Mutating a minibinder against a DUF1285 domain-containing protein

The binder covers a patch made of the target's N-terminal helix, a second helix, several strands and their connecting loops, where hydrophobic side chains lie among charged ones. The target is a DUF1285 domain-containing protein from a Deltaproteobacteria bacterium, and the binder is a 94-residue minibinder. Every structure and outcome here is computed rather than measured, so treat each as an informed guess.

Target sequence: MDPALLQRLREESGLRLDRAGNFWHRGTPVTHARTVAVLHQGIHRAPDGRWATRIGREWAYLEVEDAALFVRRIDGRRAQLASGGWAEIESLALGADDALYARIGGERARLTRAAQLSLSDKLREDSPGNFSVELDGSGFSVGRDPGPDPVKT

Starting binder: MKEEEKKKIKKKAKEVVKAIKNGTFNPEDDDVDEDLDFLLDVFESDDEELIEELAEIFSELIFAEDEEKKEIFENFILQVFYFKLMRLIYQLLQ

Modelled complex:
Amino acid sequence: MDPALLQRLREESGLRLDRAGNFWHRGTPVTHARTVAVLHQGIHRAPDGRWATRIGREWAYLEVEDAALFVRRIDGRRAQLASGGWAEIESLALGADDALYARIGGERARLTRAAQLSLSDKLREDSPGNFSVELDGSGFSVGRDPGPDPVKT
Amino acid sequence: MKEEEKKKIKKKAKEVVKAIKNGTFNPEDDDVDEDLDFLLDVFESDDEELIEELAEIFSELIFAEDEEKKEIFENFILQVFYFKLMRLIYQLLQ
């Protein structure tokens, strides 16, 4: 394969991941449930630090609108990602649109509406405007989300 | 992947090509999800020989001069990782 052609195909994948965690290919939604699950599972940083996804050994760049990772469920201090895996919550933050975000393995993940609602009865206001959540005996201050992380260069 | 599954995928791929060429392809057929499942299994397995066979089967539609048939094929494959199949097809033409 010509390396320049391969890079162009990866750059021109037409794959986009929206704020809600839905995939789009050139403006058409990807709706096949197994394919969506595999695309979430394949999300990773390409060697140059940009977001990508893979099926099998083949990968392409992914245009990420907000977050590349999504939290579907929370159980104690652990979050289930859209890929199906479970991981520890490192921190929590509130975004400008009142969505919650978690740090997981150093990466920013957006909570789905369902995951966010599951925390509503665990939310405490420690002082006016300052919130925390107790998860499995651990207190997490709800910080301020800085928005999408910059691409590493 | 089992040989029986490979035969079903190749047979279905040929049927899709024929239906698109004849103008009888129905993208709303309930069987389309099952066909996408098999295609996804192939791409996840990295069965490069089977992927190359599928690329040969689909190549008539990718390089068709009839833009309507080309668009129908592209819409069919949009549910699966499009660029992997296109990359392999370009390699077959080198």

At the start, the binder's acidic helix 2 faces target His32, Arg34 and Val38, and the following loop reaches target Gly56 and Arg57. Binder helix 5 and the loop before it cover the target's strands and N-terminal helix. Each design mutates the reference, meaning the best binder so far.

Design 1. Judge valine 42 to alanine together with valine 80 to proline: does predicted binding drop? Result: No, it climbs. In the loop before helix 5, binder Val80 only grazes target Thr35, whereas Pro80 rests against both Thr35 and Leu39. Binder Gln79 gains a hydrogen bond from its backbone to target His25, and binder Lys84 gains one to the backbone of target Ile55, though a few other contacts lapse. Position 42, in helix 2, makes no lasting target contact before or after. Proline may stiffen the loop in a useful shape, but neither mutation is tested alone. Both pass into the new reference.

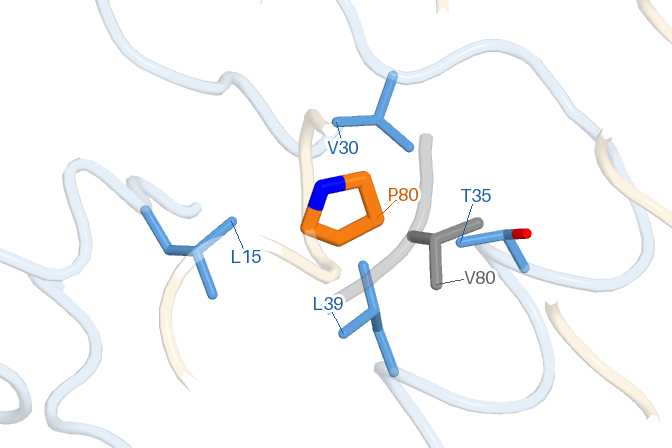
Valine 80 to proline, with the old binder laid onto the new pose, the old side chain gray, the new one orange, and target Leu15, Val30, Thr35 and Leu39 blue. Each close-up shows one of several predicted models, with close polar atoms joined by dashes; the text follows the consensus of the predictions, so the two can differ.

Design 2. Where does aspartate 46 to asparagine stand in predicted binding? Result: Far behind the reference. This loop residue still touches target Arg57 and hydrogen-bonds to its backbone, but it leaves target Gly56, and binder Glu44 leaves target Val38. These changes seem small for such a loss. A negative charge near the arginine may matter even though this reference shows no salt bridge there. Asp46 stays.

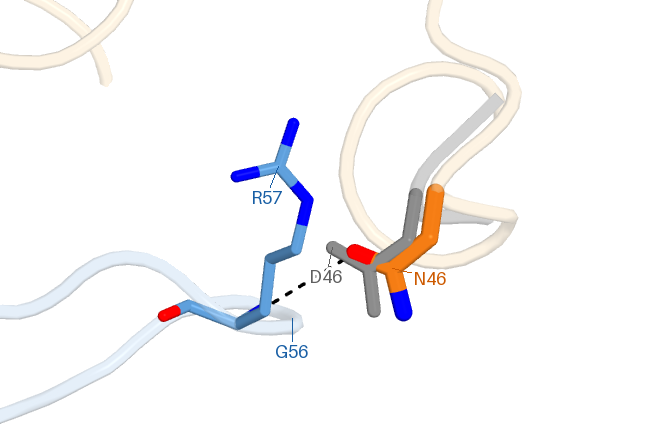
Aspartate 46 to asparagine, beside target Gly56 and Arg57.

Design 3. What is the modelled effect of glutamate 44 to aspartate with lysine 84 to methionine? Result: Unfavourable, as predicted binding suffers. In helix 2, binder Glu44 forms a salt bridge with target Arg34 and touches Val38, while the shorter Asp44 merely brushes target Ile55 and Gly56. In helix 5, Met84 lies against target Ile55 and Glu58 but cannot donate lysine's hydrogen bond to the Ile55 backbone. Binder Asp46 also loses its hydrogen bond to target Arg57. Either mutation could be responsible, and neither is kept.

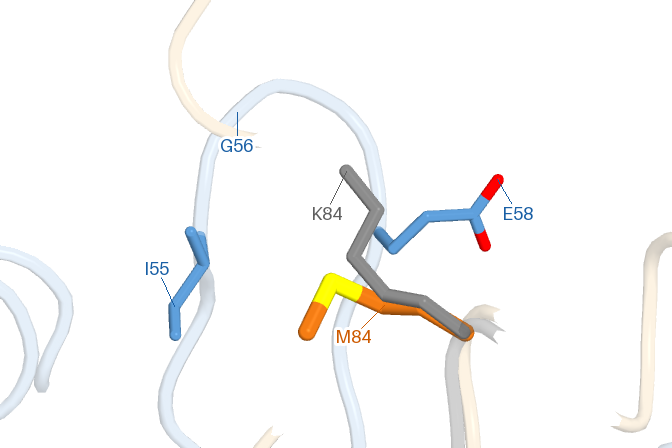
Lysine 84 to methionine, with target Ile55, Gly56 and Glu58.

Design 4. How does leucine 40 to phenylalanine change affinity? Result: It is predicted to lower it sharply. Binder Leu40, in helix 2, nestles against target Arg34 and Val38. The mutant cannot be placed reliably on the target, so its contacts are unknown. An aromatic ring may be too bulky for this spot, and the reference keeps leucine.

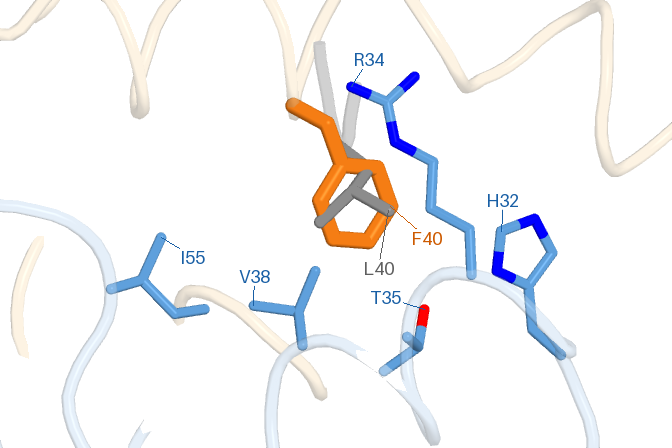
Leucine 40 to phenylalanine, among target His32, Arg34, Thr35, Val38 and Ile55.

Design 5. Do aspartate 46 to alanine and tyrosine 90 to serine push expected affinity up or down? Result: Down, by a long way. In the reference, Asp46 meets target Gly56 and Arg57, and Tyr90 of helix 5 covers target Leu5 and Leu9. No dependable complex emerges for the mutant. Losing either the carboxylate or the ring could plausibly hurt, but their shares cannot be separated. Both mutations are dropped.

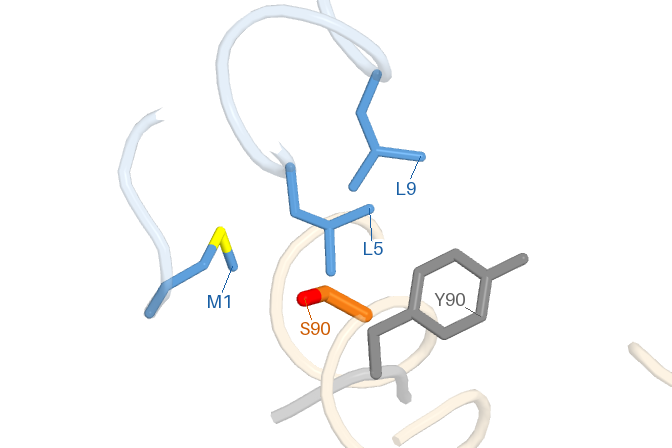
Tyrosine 90 to serine, near target Met1, Leu5 and Leu9.

Design 6. Consider glutamine 79 to tyrosine with methionine 86 to isoleucine: does computed binding drop? Result: Yes, steeply. The binder's loop residue Gln79 hydrogen-bonds to target His25 through its backbone and to the backbone of target Pro29 through its side chain. Met86, in helix 5, only skims target Leu9. The mutant's placement is uncertain, so contacts cannot explain the fall. Tyrosine may fit the loop poorly, or the β-branched isoleucine may strain the helix. The reference stands.

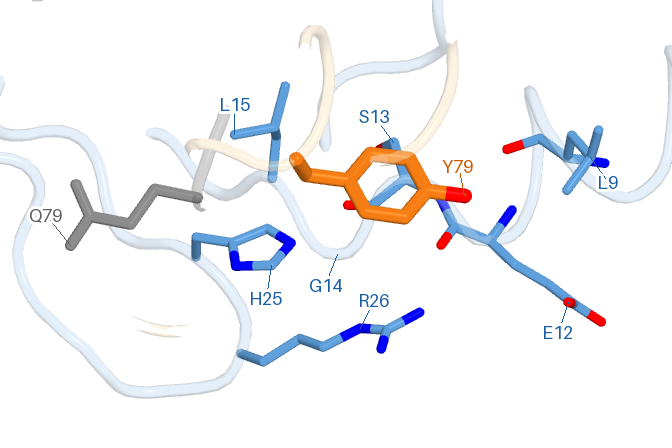
Glutamine 79 to tyrosine, laid onto the earlier design's pose, with target residues including Leu15, His25 and Arg26.

Design 7. Where do tyrosine 90 to leucine and glutamine 91 to glutamate leave predicted binding? Result: Far behind the reference. These helix 5 positions face the target's N-terminus, with Tyr90 on target Leu5 and Leu9 and Gln91 on target Met1. The mutant has no trustworthy bound arrangement to compare. Less hydrophobic cover and an added charge are both possible causes, and neither mutation goes forward.

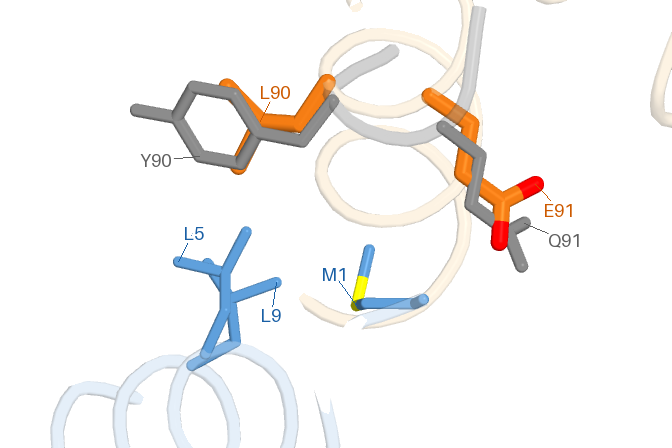
Tyrosine 90 to leucine and glutamine 91 to glutamate, with target Met1, Leu5 and Leu9.

Design 8. How would you characterise the effect of leucine 40 to isoleucine? Result: Very unfavourable for predicted binding. Leucine's contacts with target Arg34 and Val38 again give way to a complex too uncertain to read. Isoleucine is the same size as leucine, so bulk alone cannot explain both this outcome and that of phenylalanine. The site, or helix 2 itself, seems to prefer leucine's shape. Leu40 remains.

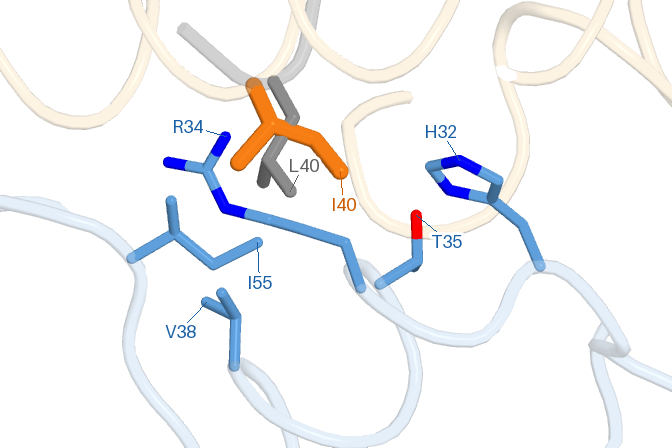
Leucine 40 to isoleucine, among target His32, Arg34, Thr35, Val38 and Ile55.

Design 9. How does arginine 87 to lysine change affinity? Result: It is predicted to raise it. From helix 5, both side chains touch target Met1 and form a salt bridge with target Glu58, although lysine gives up packing against Leu6 and Glu58. Elsewhere, binder Pro80, Phe81 and Phe83 gain contacts with target Val30, Thr35 and Arg54 respectively, while binder Tyr82 and Tyr90 lose target Arg26 and Leu9. The smaller cation may let neighbouring residues settle while preserving the charge pair. This design becomes the reference.

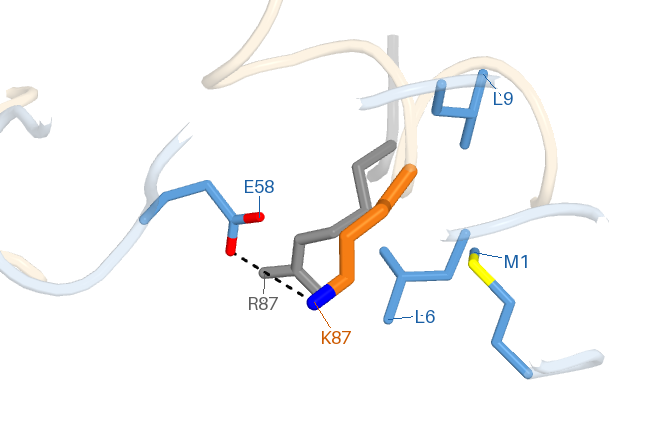
Arginine 87 to lysine, with target Met1, Leu6, Leu9 and Glu58.

Design 10. Do glutamine 79 to alanine and lysine 84 to isoleucine move modelled affinity up or down? Result: Down. Binder Ala79 keeps its backbone hydrogen bond to target His25 but no longer reaches Pro29 or Val30. Binder Ile84 still touches target Ile55 and Glu58, without the hydrogen bond to Ile55, and binder Asp46 comes away from target Gly56 and Arg57. The echo of design 3 suggests that Lys84 helps secure this region, though neither design isolates it. Both mutations are discarded.

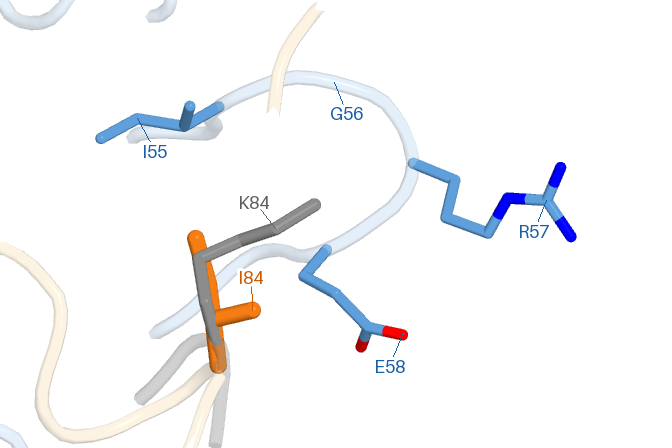
Lysine 84 to isoleucine, beside target Ile55, Gly56, Arg57 and Glu58.

Design 11. Judge glutamate 74 to isoleucine: does predicted binding drop? Result: Yes, it drops heavily. Binder Glu74, in helix 4, has no persistent target contact, and Ile74 only brushes target His25 and Arg26. Farther away, binder Glu44 loses its salt bridge to target Arg34, and binder Phe81 and Phe83 lose target Thr35 and Arg54. The local contacts do not explain the outcome, which may reflect a shift in how the binder sits. Glu74 is retained.

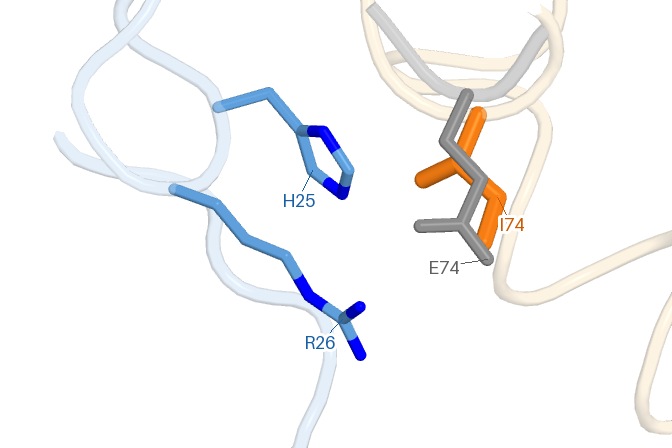
Glutamate 74 to isoleucine, near target His25 and Arg26.

Design 12. Where does glutamine 79 to alanine with lysine 87 to tyrosine stand in computed binding? Result: Far behind the reference. Binder Ala79 rests on target His25 with neither of glutamine's hydrogen bonds. Binder Tyr87 spreads over target Met1, Leu5 and Leu9 but forfeits the salt bridge to Glu58. The added hydrophobic contact apparently cannot repay the polar losses at the two positions, and the reference is unchanged.

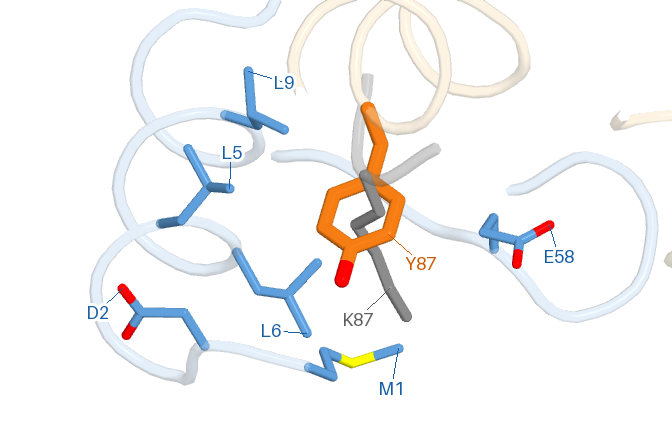
Lysine 87 to tyrosine, with target Met1, Asp2, Leu5, Leu6, Leu9 and Glu58.

Design 13. What is the effect of glutamate 74 to isoleucine with lysine 87 to tyrosine? Result: Unfavourable, as predicted binding suffers greatly. Binder position 74 holds no steady contact in either form. Tyr87 touches target Met1 and Leu9, again without the bridge to Glu58, and binder Gln79 loses its hydrogen bond to target Pro29. Since Ile74 alone is already very costly, the fall cannot be pinned on tyrosine. Neither mutation is adopted.

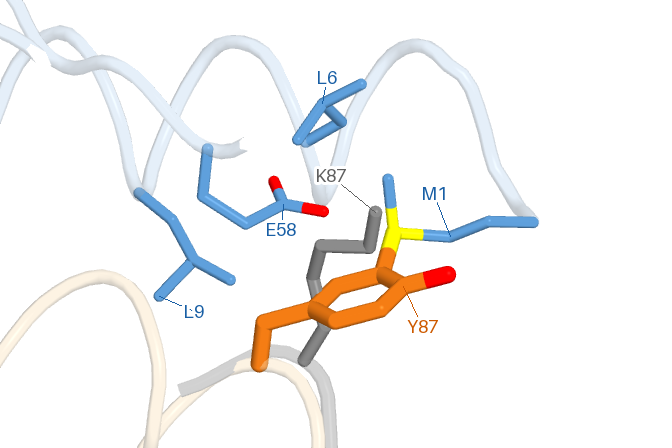
Lysine 87 to tyrosine, with target Met1, Leu6, Leu9 and Glu58.

Design 14. How does aspartate 33 to glutamine change affinity? Result: It is expected to lower it greatly. Binder Asp33, in helix 2, sits against target His32, which Gln33 hardly meets. Binder Pro80 and Phe81 also lose target Val30 and Thr35. A short, acidic side chain may suit the histidine better than a longer, neutral one. Asp33 stays.

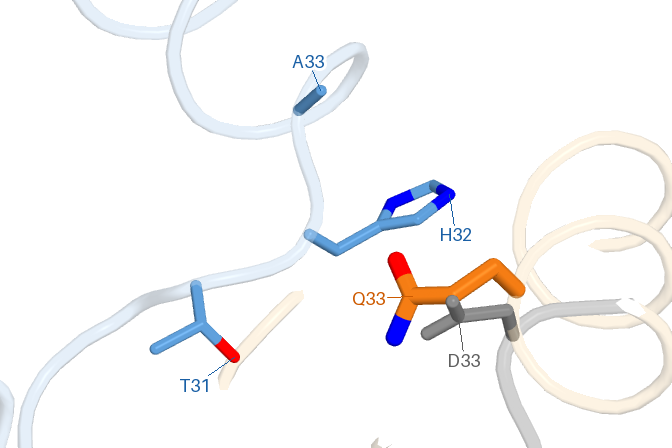
Aspartate 33 to glutamine, beside target Thr31, His32 and Ala33.

Design 15. Does aspartate 46 to glycine push predicted affinity up or down? Result: Far down. In the present reference, Asp46 touches target Gly56 and holds Arg57 through hydrogen bonds and a salt bridge. Glycine keeps none of this, and a new salt bridge between binder Glu74 and target Arg26 does not compensate. Every replacement tried at position 46 removes the charge, which suggests that the carboxylate matters. The mutation is not kept.

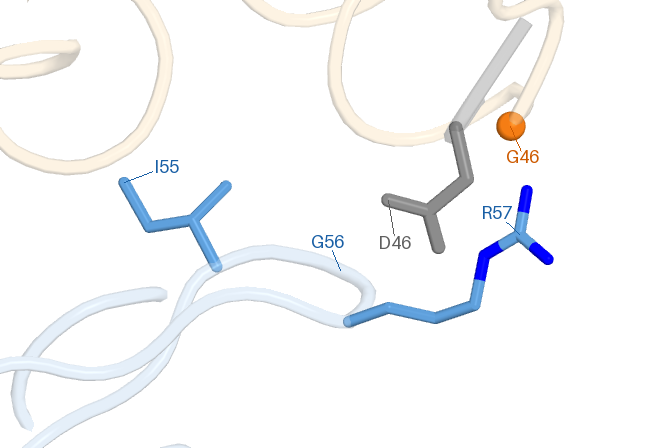
Aspartate 46 to glycine, beside target Ile55, Gly56 and Arg57.

The best binder overall is design 9, which carries valine 42 to alanine, valine 80 to proline and arginine 87 to lysine. Its predicted binding is far better than that of the starting binder, and its interface is modelled with confidence.

Final binder: MKEEEKKKIKKKAKEVVKAIKNGTFNPEDDDVDEDLDFLLDAFESDDEELIEELAEIFSELIFAEDEEKKEIFENFILQPFYFKLMKLIYQLLQ

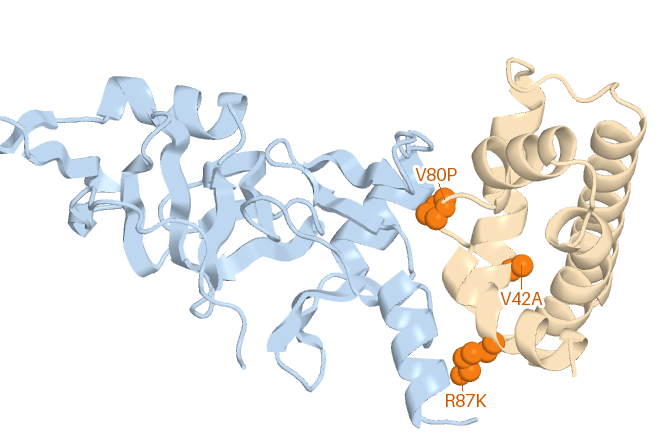
The whole final complex, with the target pale blue, the binder pale orange and the side chains that differ from the start as orange spheres.

Along helix 2, the predictions favour acidic side chains around a closely fitting leucine. Binder Asp33 and Asp37 meet target His32, binder Asp37, Asp41 and Glu44 pair with target Arg34, and binder Leu40 lies against target Arg34 and Val38. In the following loop they favour aspartate at 46, facing target Arg57.

Across the rest of the interface, they favour a hydrogen-bonding glutamine at 79 and proline at 80, the latter tested only alongside Ala42. Binder Phe81 and Phe83, never varied, supply aromatic packing around target Ile55, and binder Tyr90 covers target Leu5. Lysine appears to suit position 84, for its bond to the target backbone, and is preferred to arginine at 87, opposite target Glu58. The predictions argue against reshaping Leu40, removing the acids at 33, 46 or 74, and trading the polar contacts at 79, 84 and 87 for hydrophobic ones, although that last warning rests on paired mutations.